Client: A phenylalanine on a loop stands out at this site. What protein carries it?

Consultant: A GNAT family acetyltransferase from Oribacterium sp. oral taxon 108, possibly just one domain. Every structure and binding change here is a model's prediction rather than an observation.

Client: The target sequence is MEHTKEIYFKNVYLRPLMEWDIESLRVWRNNPDNSVYLNKLPFITSEMQKKWFNEYKSDKDNMCFAIVECKELNRLVGSLSLYAFKEDECLFGKLLIGDKDAHGRSIGLNATIAACTLAFQELQLKRINLFVYADNLAAYHIYLKAGFQVLKESVDSFGRKEYLMCKENEGNNSYA

The starting 72-residue minibinder, our first parent, is MTDEKLREILQEKLGDKLSPETLEKVFKIFKEIEASGIPINGGTEFWDALLKYATNEGIEDVAWIIYMAFVR

Computed backbone of the complex, before any changes:
């Protein structure tokens, strides 16, 4: 959806995903040589990406962020999403770090922490959840470092083993 | 999984994005992917199969919308 939320944390600036970002995201996903840790998703056309973005602008259940490295590179390096909003919680996911020079700079970790901080402070959420496939060890370790805890192991609707992970808002004190 | 459960999942994730006619084509695509033993996981094999079968159904223009509804 179109939104105006932004946040700085360490070397990361999260801002709304804009139309001028989407070509870089497409190129990164199509080209396996940009990162050994990205899935190869060849033959995503510019037309497919634009059609997705037009649908995204009206999707009230999906808040996408551009990830900008703001200390040394000073440019777009990836994207992430907060989505599936309910009363006091949302999902975090669709984390993509496509810029090769962003590797080894803790961008994934810092972007995850920044997104959680925004969700707690700007969106007033009490909880953030995510699903991560059990074999995605790189993402799983980032989420542990970001303060997510495993709530349960499960199998998705298509038979794949996954973890449900959660992070609580520390400001959610209850004086009962 | 049952045909009814698959239709329910597709309606939940894509019902606000795609027409009922297009959703019926997506149902056929997912039945073909399931029959091929390819996991629905956001990996390269899933994307390659999705794009191939969407092209066969004439809906390759929305394959990326479909993929993004199932990625984590």
């Amino acid at each position: 959806m179109e939104h105006t939320k932004e946040i700085y944390f360490k070397n990361v600036y999260l801002r709304p995903l804009m139309e001028w970002d989407i070509e870089s995201l497409r190129v990164w996903r199509n080209n396996p040589d940009n990162s050994v840790y990205l899935n190869k998703l060849p033959f995503i056309t510019s037309e497919m990406q634009k059609k997705w973005f037009n649908e995204y602008k009206s999707d009230k259940d999906n808040m996408c962020f551009a990830i900008v490295e703001c200390k040394e590179l000073n440019r777009l390096v990836g994207s992430l999403s907060l989505y599936a909003f309910k009363e006091d919680e949302c999902l975090f996911g669709k984390l993509l770090i496509g810029d090769k020079d962003a590797h080894g700079r803790s961008i994934g970790l810092n972007a995850t922490i920044a997104a959680c901080t925004l969700a707690f402070q700007e969106l007033q959420l009490k909880r953030i959840n995510l699903f991560v496939y059990a074999d995605n060890l790189a993402a799983y370790h980032i989420y542990l470092k970001a303060g997510f805890q495993v709530l349960k192991e499960s199998v998705d609707s298509f038979g794949r083993k996954e973890y449900l992970m959660c992070k609580e808002n520390e400001g959610n004190n209850s004086y009962a | 999984m049952t045909d009814e459960k698959l239709r329910e999942i597709l309606q939940e994730k894509l019902g606000d994005k795609l027409s009922p006619e297009t959703l019926e084509k997506v149902f056929k695509i997912f039945k073909e992917i399931e029959a091929s033993g390819i996991p629905i996981n956001g990996g390269t094999e899933f994307w390659d199969a999705l794009l191939k079968y969407a092209t066969n159904e004439g809906i390759e223009d929305v394959a990326w919308i479909i993929y993004m509804a199932f990625v984590r």

Would A63->F, in the binder's fourth helix, make binding tighter or looser? The alanine has no lasting target contact.

Consultant: Plainly tighter, by prediction. F63 packs against target P42 and M48, probably because its ring reaches nonpolar surface that a methyl cannot. Binder W47 loses its hydrogen bond to target P42 but gains target F158, the loop phenylalanine. This candidate becomes the parent.

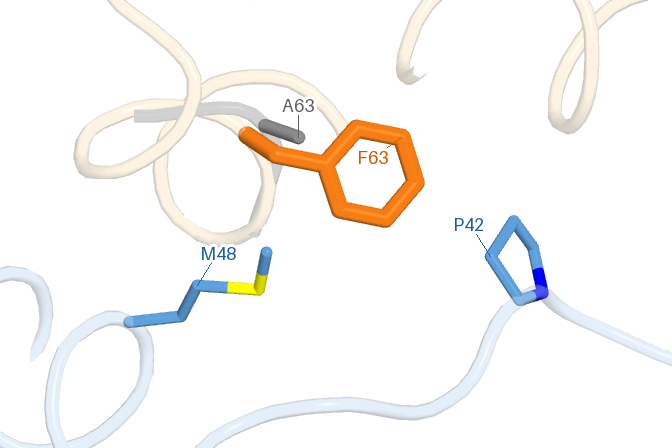
A63->F near target P42 and M48, with the old side chain gray, the new one orange and target residues blue. The close-ups each come from a single predicted structure, whose polar contacts are dashed; some don't hold up in repeat predictions, and the text doesn't count them.

Client: Binder F70, on the same helix, rests against target S157 and F158. Does binding rise after F70->L?

Consultant: No, predicted binding falls sharply. The model finds no reliable placement for the binder, which suggests leucine cannot replace the flat ring against F158.

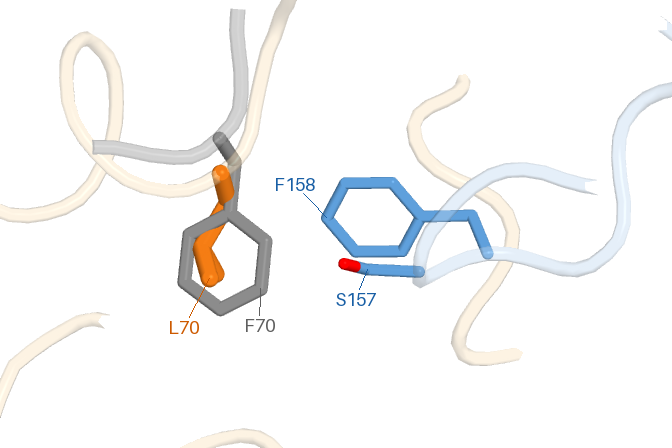
F70->L beside target S157 and F158.

Client: Is the interaction likely to be reinforced by E60->R? That fourth-helix glutamate only grazes target M48.

Consultant: Yes, likely reinforced, and R60 is carried forward. It packs against target M48, while binder L51 gives up that contact. No new salt bridge appears, so arginine's long hydrocarbon stem may be what helps.

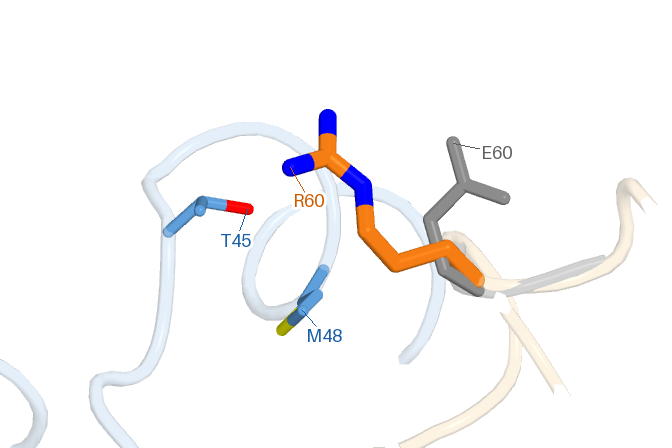
E60->R beside target T45 and M48.

Client: Terminal binder R72 forms a salt bridge with target E162, lies against F131 and Y133, and hydrogen bonds backbone to backbone with K94. Should I expect R72->K to boost binding?

Consultant: No, expect a steep decline. The modelled complex becomes uncertain, so positive charge alone seems insufficient. Arginine's flat guanidinium can both pair with a carboxylate and lie against aromatic rings.

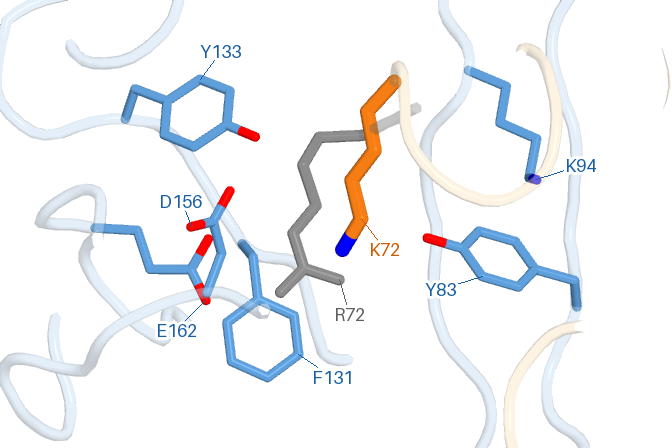
R72->K, overlaid on the parent's pose, among target Y83, K94, F131, Y133, D156 and E162.

Client: Binder I65, in the fourth helix, sits against target K51, W52 and E55. Is I65->A tighter or looser?

Consultant: Far looser, the model predicts. Alanine just brushes W52, and binder K17 loses its salt bridge to target E55. The small side chain probably leaves this patch underfilled.

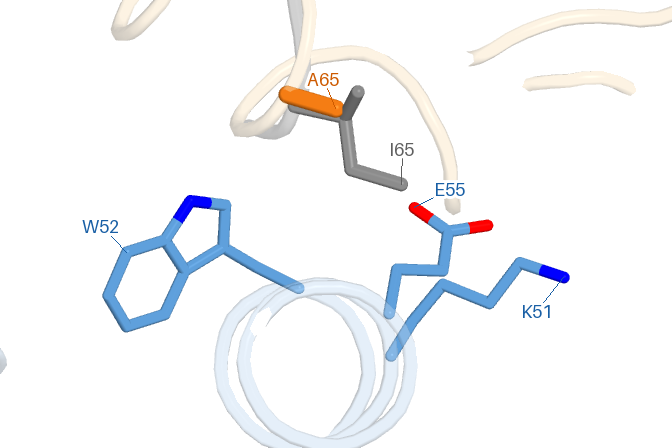
I65->A beside target K51, W52 and E55.

Client: Does binding rise with F70->Y, which adds a hydroxyl to the ring touching target S157 and F158?

Consultant: No, computed binding drops a long way. Tyrosine keeps no stable target contact. Perhaps the hydroxyl lacks room or a polar partner.

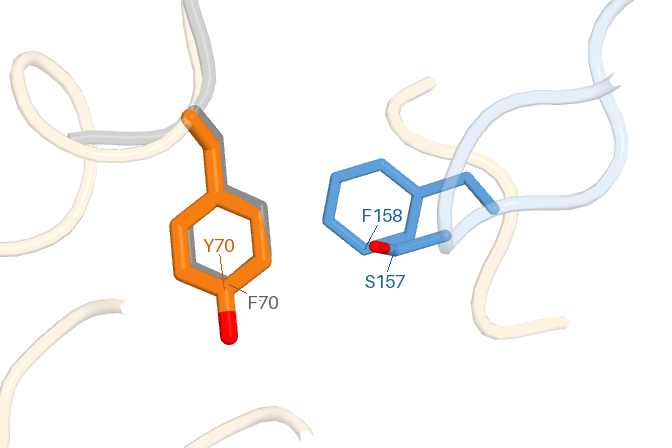
F70->Y near target S157 and F158.

Client: Binder M68, also in the fourth helix, touches target W52, and its backbone hydrogen bonds to target K94. Would M68->I reinforce the interaction?

Consultant: No, it is likely to be badly undermined. Both contacts survive, so they don't explain the loss. Flexible, unbranched methionine may fit the tryptophan better.

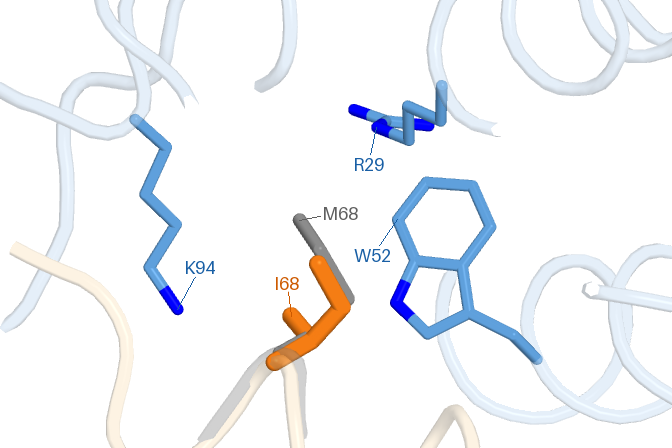
M68->I among target R29, W52 and K94.

Client: Should I expect a boost from F70->Q, putting an amide against target S157 and F158?

Consultant: No, expect a large decline. The binder has no dependable modelled position. A polar amide presumably makes a poor partner for the F158 ring.

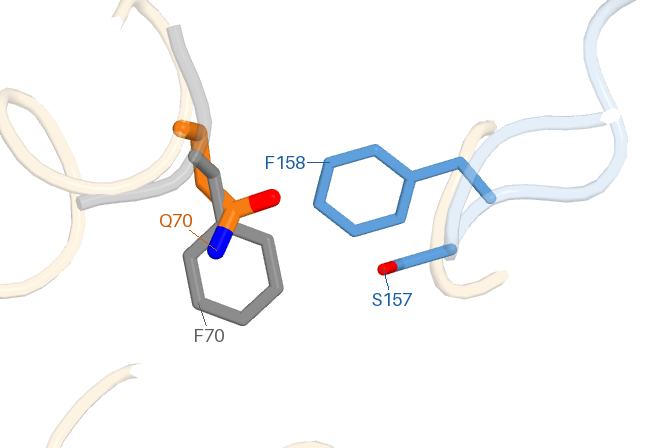
F70->Q, overlaid on the parent's pose, beside target S157 and F158.

Client: And F70->W, offering those two target residues a larger ring: tighter or looser?

Consultant: Much looser in the prediction, and again the placement is uncertain. With leucine, tyrosine and glutamine also losing, I infer that the spot favors phenylalanine's particular size and nonpolar ring.

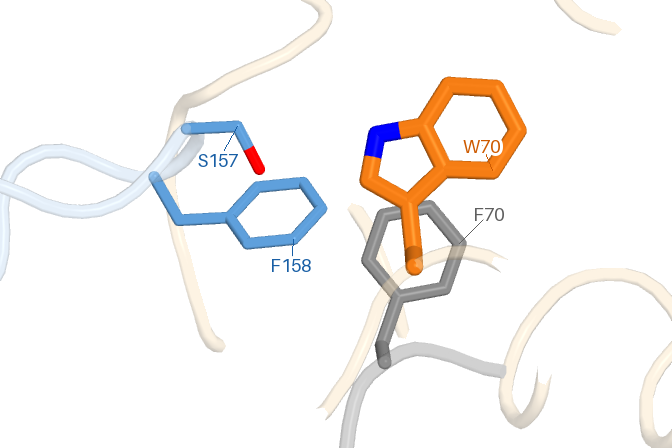
F70->W beside target S157 and F158.

Client: Does binding rise after I65->L, swapping in an isomer against target K51, W52 and E55?

Consultant: No, it is predicted to fall heavily. Leucine touches all three, though binder K17 again loses its salt bridge to target E55. Taken with alanine, this suggests that isoleucine's shape matters as well as its bulk.

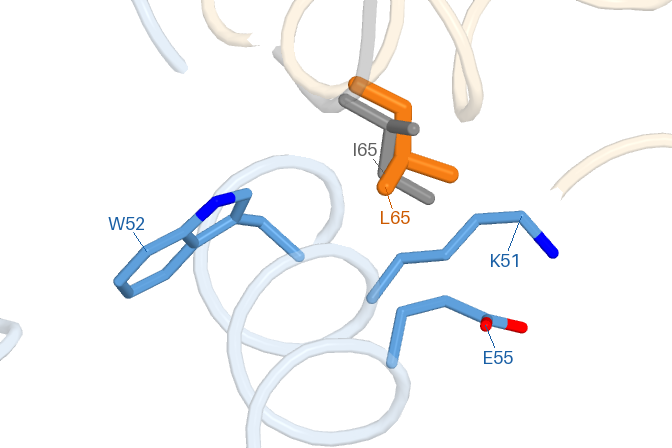
I65->L beside target K51, W52 and E55.

Client: Binder A69, late in the fourth helix, hardly reaches target K94. Is A69->R likely to reinforce the interaction?

Consultant: No, it likely weakens it greatly. R69 gains a salt bridge to target D59, but binder K17 loses its hold on target E55, and binder V71 trades packing on target K94 for a backbone hydrogen bond. The arginine may disturb more than it adds.

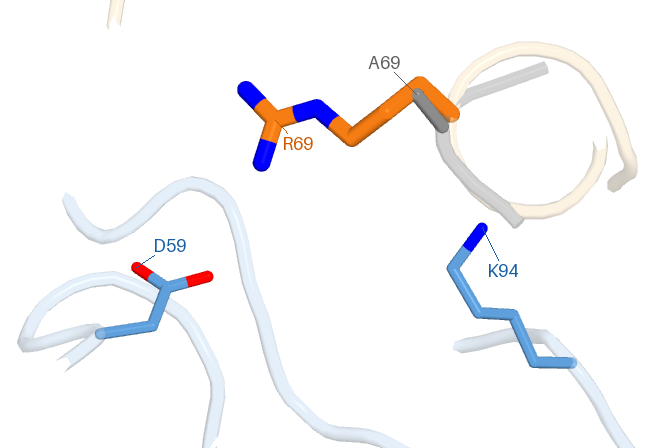
A69->R near target D59 and K94.

Client: Binder F63 spans target P42 and M48. Should I expect F63->V to boost binding?

Consultant: No, expect a major decline. Valine keeps P42 but misses M48, and binder K17 and I65 each lose a contact with target E55. Like the original alanine, it seems too short to span the patch.

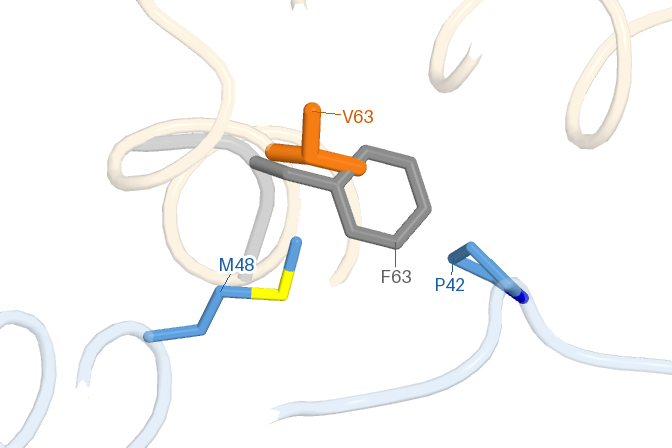
F63->V near target P42 and M48.

Client: Binder F46, in the third helix, leans on target F158. Is F46->M tighter or looser?

Consultant: Plainly tighter, as modelled, making this candidate the parent. M46 still touches target F158, and binder F30 now joins it. A flexible methionine may let the surrounding groups settle around that ring.

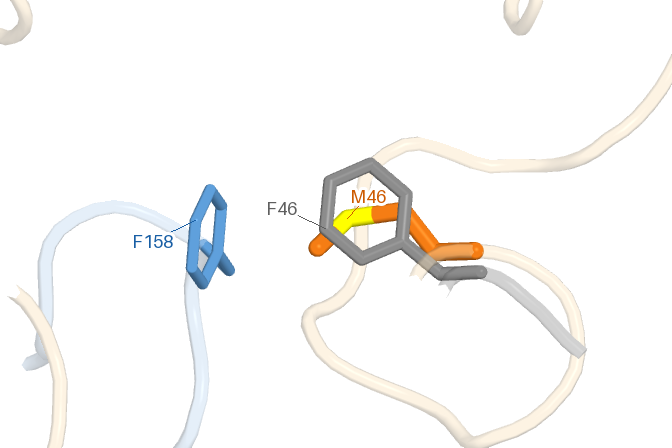
F46->M beside target F158.

Client: Binder I40 meets target F158 from a loop. Does binding rise after I40->K?

Consultant: No, predicted binding falls severely. The model cannot place the binder with confidence, plausibly because a charge now intrudes on the nonpolar cluster around F158.

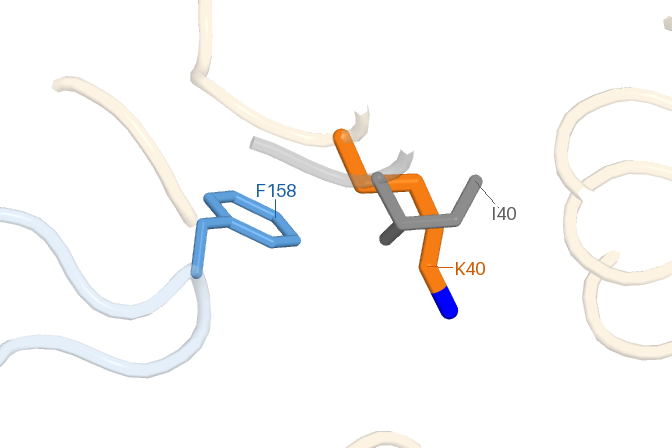
I40->K, overlaid on the parent's pose, beside target F158.

Client: Binder D48, in the third helix, skims target P42. Would D48->K reinforce the interaction?

Consultant: No, it is likely undermined, plainly though less than in the other losses. The lysine only brushes target K40 and P42, while binder F63 gains target I44. Bringing a positive charge near target K40 may be the cost.

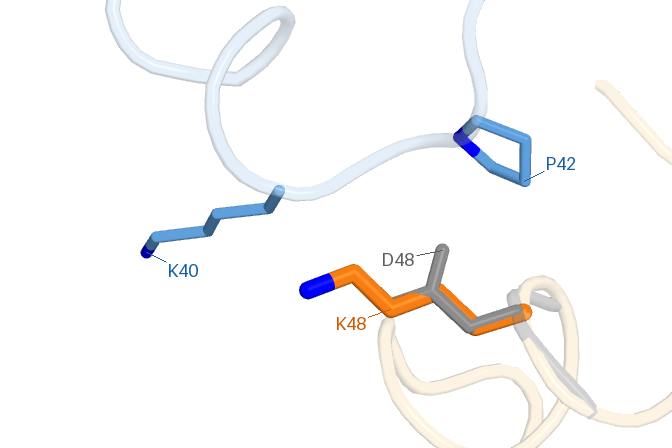
D48->K near target K40 and P42.

Client: Should I expect a boost from R72->F, replacing the arginine that meets target K94, F131, Y133 and E162?

Consultant: No, expect a sharp decline. No trustworthy arrangement emerges. A phenyl ring cannot pair with E162 and lysine lacks a flat face, so the position seems to need both features.

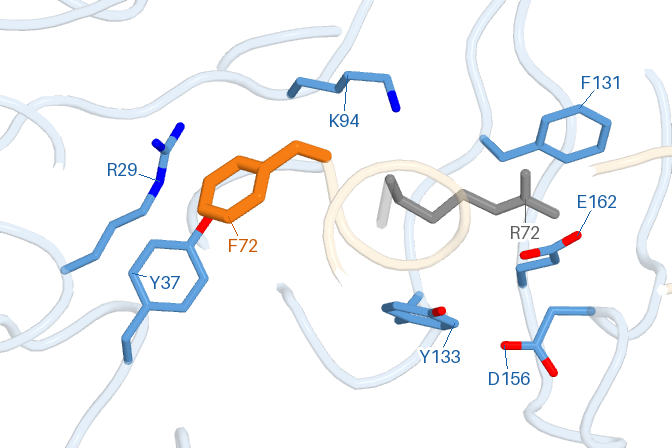
R72->F, overlaid on the parent's pose, among target R29, Y37, K94, F131, Y133, D156 and E162.

Client: Which design comes out best overall?

Consultant: The one carrying F46->M/E60->R/A63->F. It is predicted to bind far better than the start, with a confidently modelled interface.

Its sequence is MTDEKLREILQEKLGDKLSPETLEKVFKIFKEIEASGIPINGGTEMWDALLKYATNEGIRDVFWIIYMAFVR

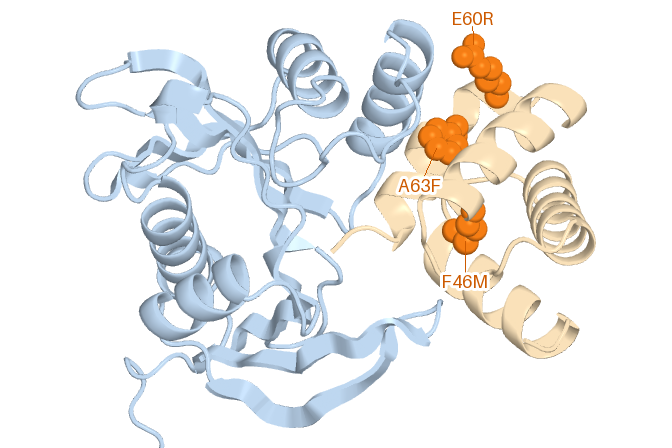
The whole final complex, with the target pale blue, the binder pale orange and the side chains that differ from the start as orange spheres.

Client: What does this target want from a binder?

Consultant: The predictions favor a nonpolar cluster around target F158, with phenylalanine at binder position 70, isoleucine at 40 and methionine at 46, joined by F30 and W47.

Along the binder's fourth helix, they favor a large ring at 63 spanning target P42 and M48, arginine over glutamate at 60, and I65 and M68 against target W52. Binder W64 touches target R29, L41, I44, M48 and W52 and hydrogen bonds to Q49, so it looks central, although no candidate tests it. At the terminus, they favor arginine at 72, meeting target E162, F131 and Y133 together.

The predictions argue against polar or charged replacements beside target F158, smaller side chains at binder 63 and 65, and positive charges at binder 48 and 69. They also caution against dislodging binder K17 from target E55, which accompanies several large losses. Even conservative substitutions at binder 65, 68, 70 and 72 fare poorly in the model, suggesting that shape counts as much as chemical class.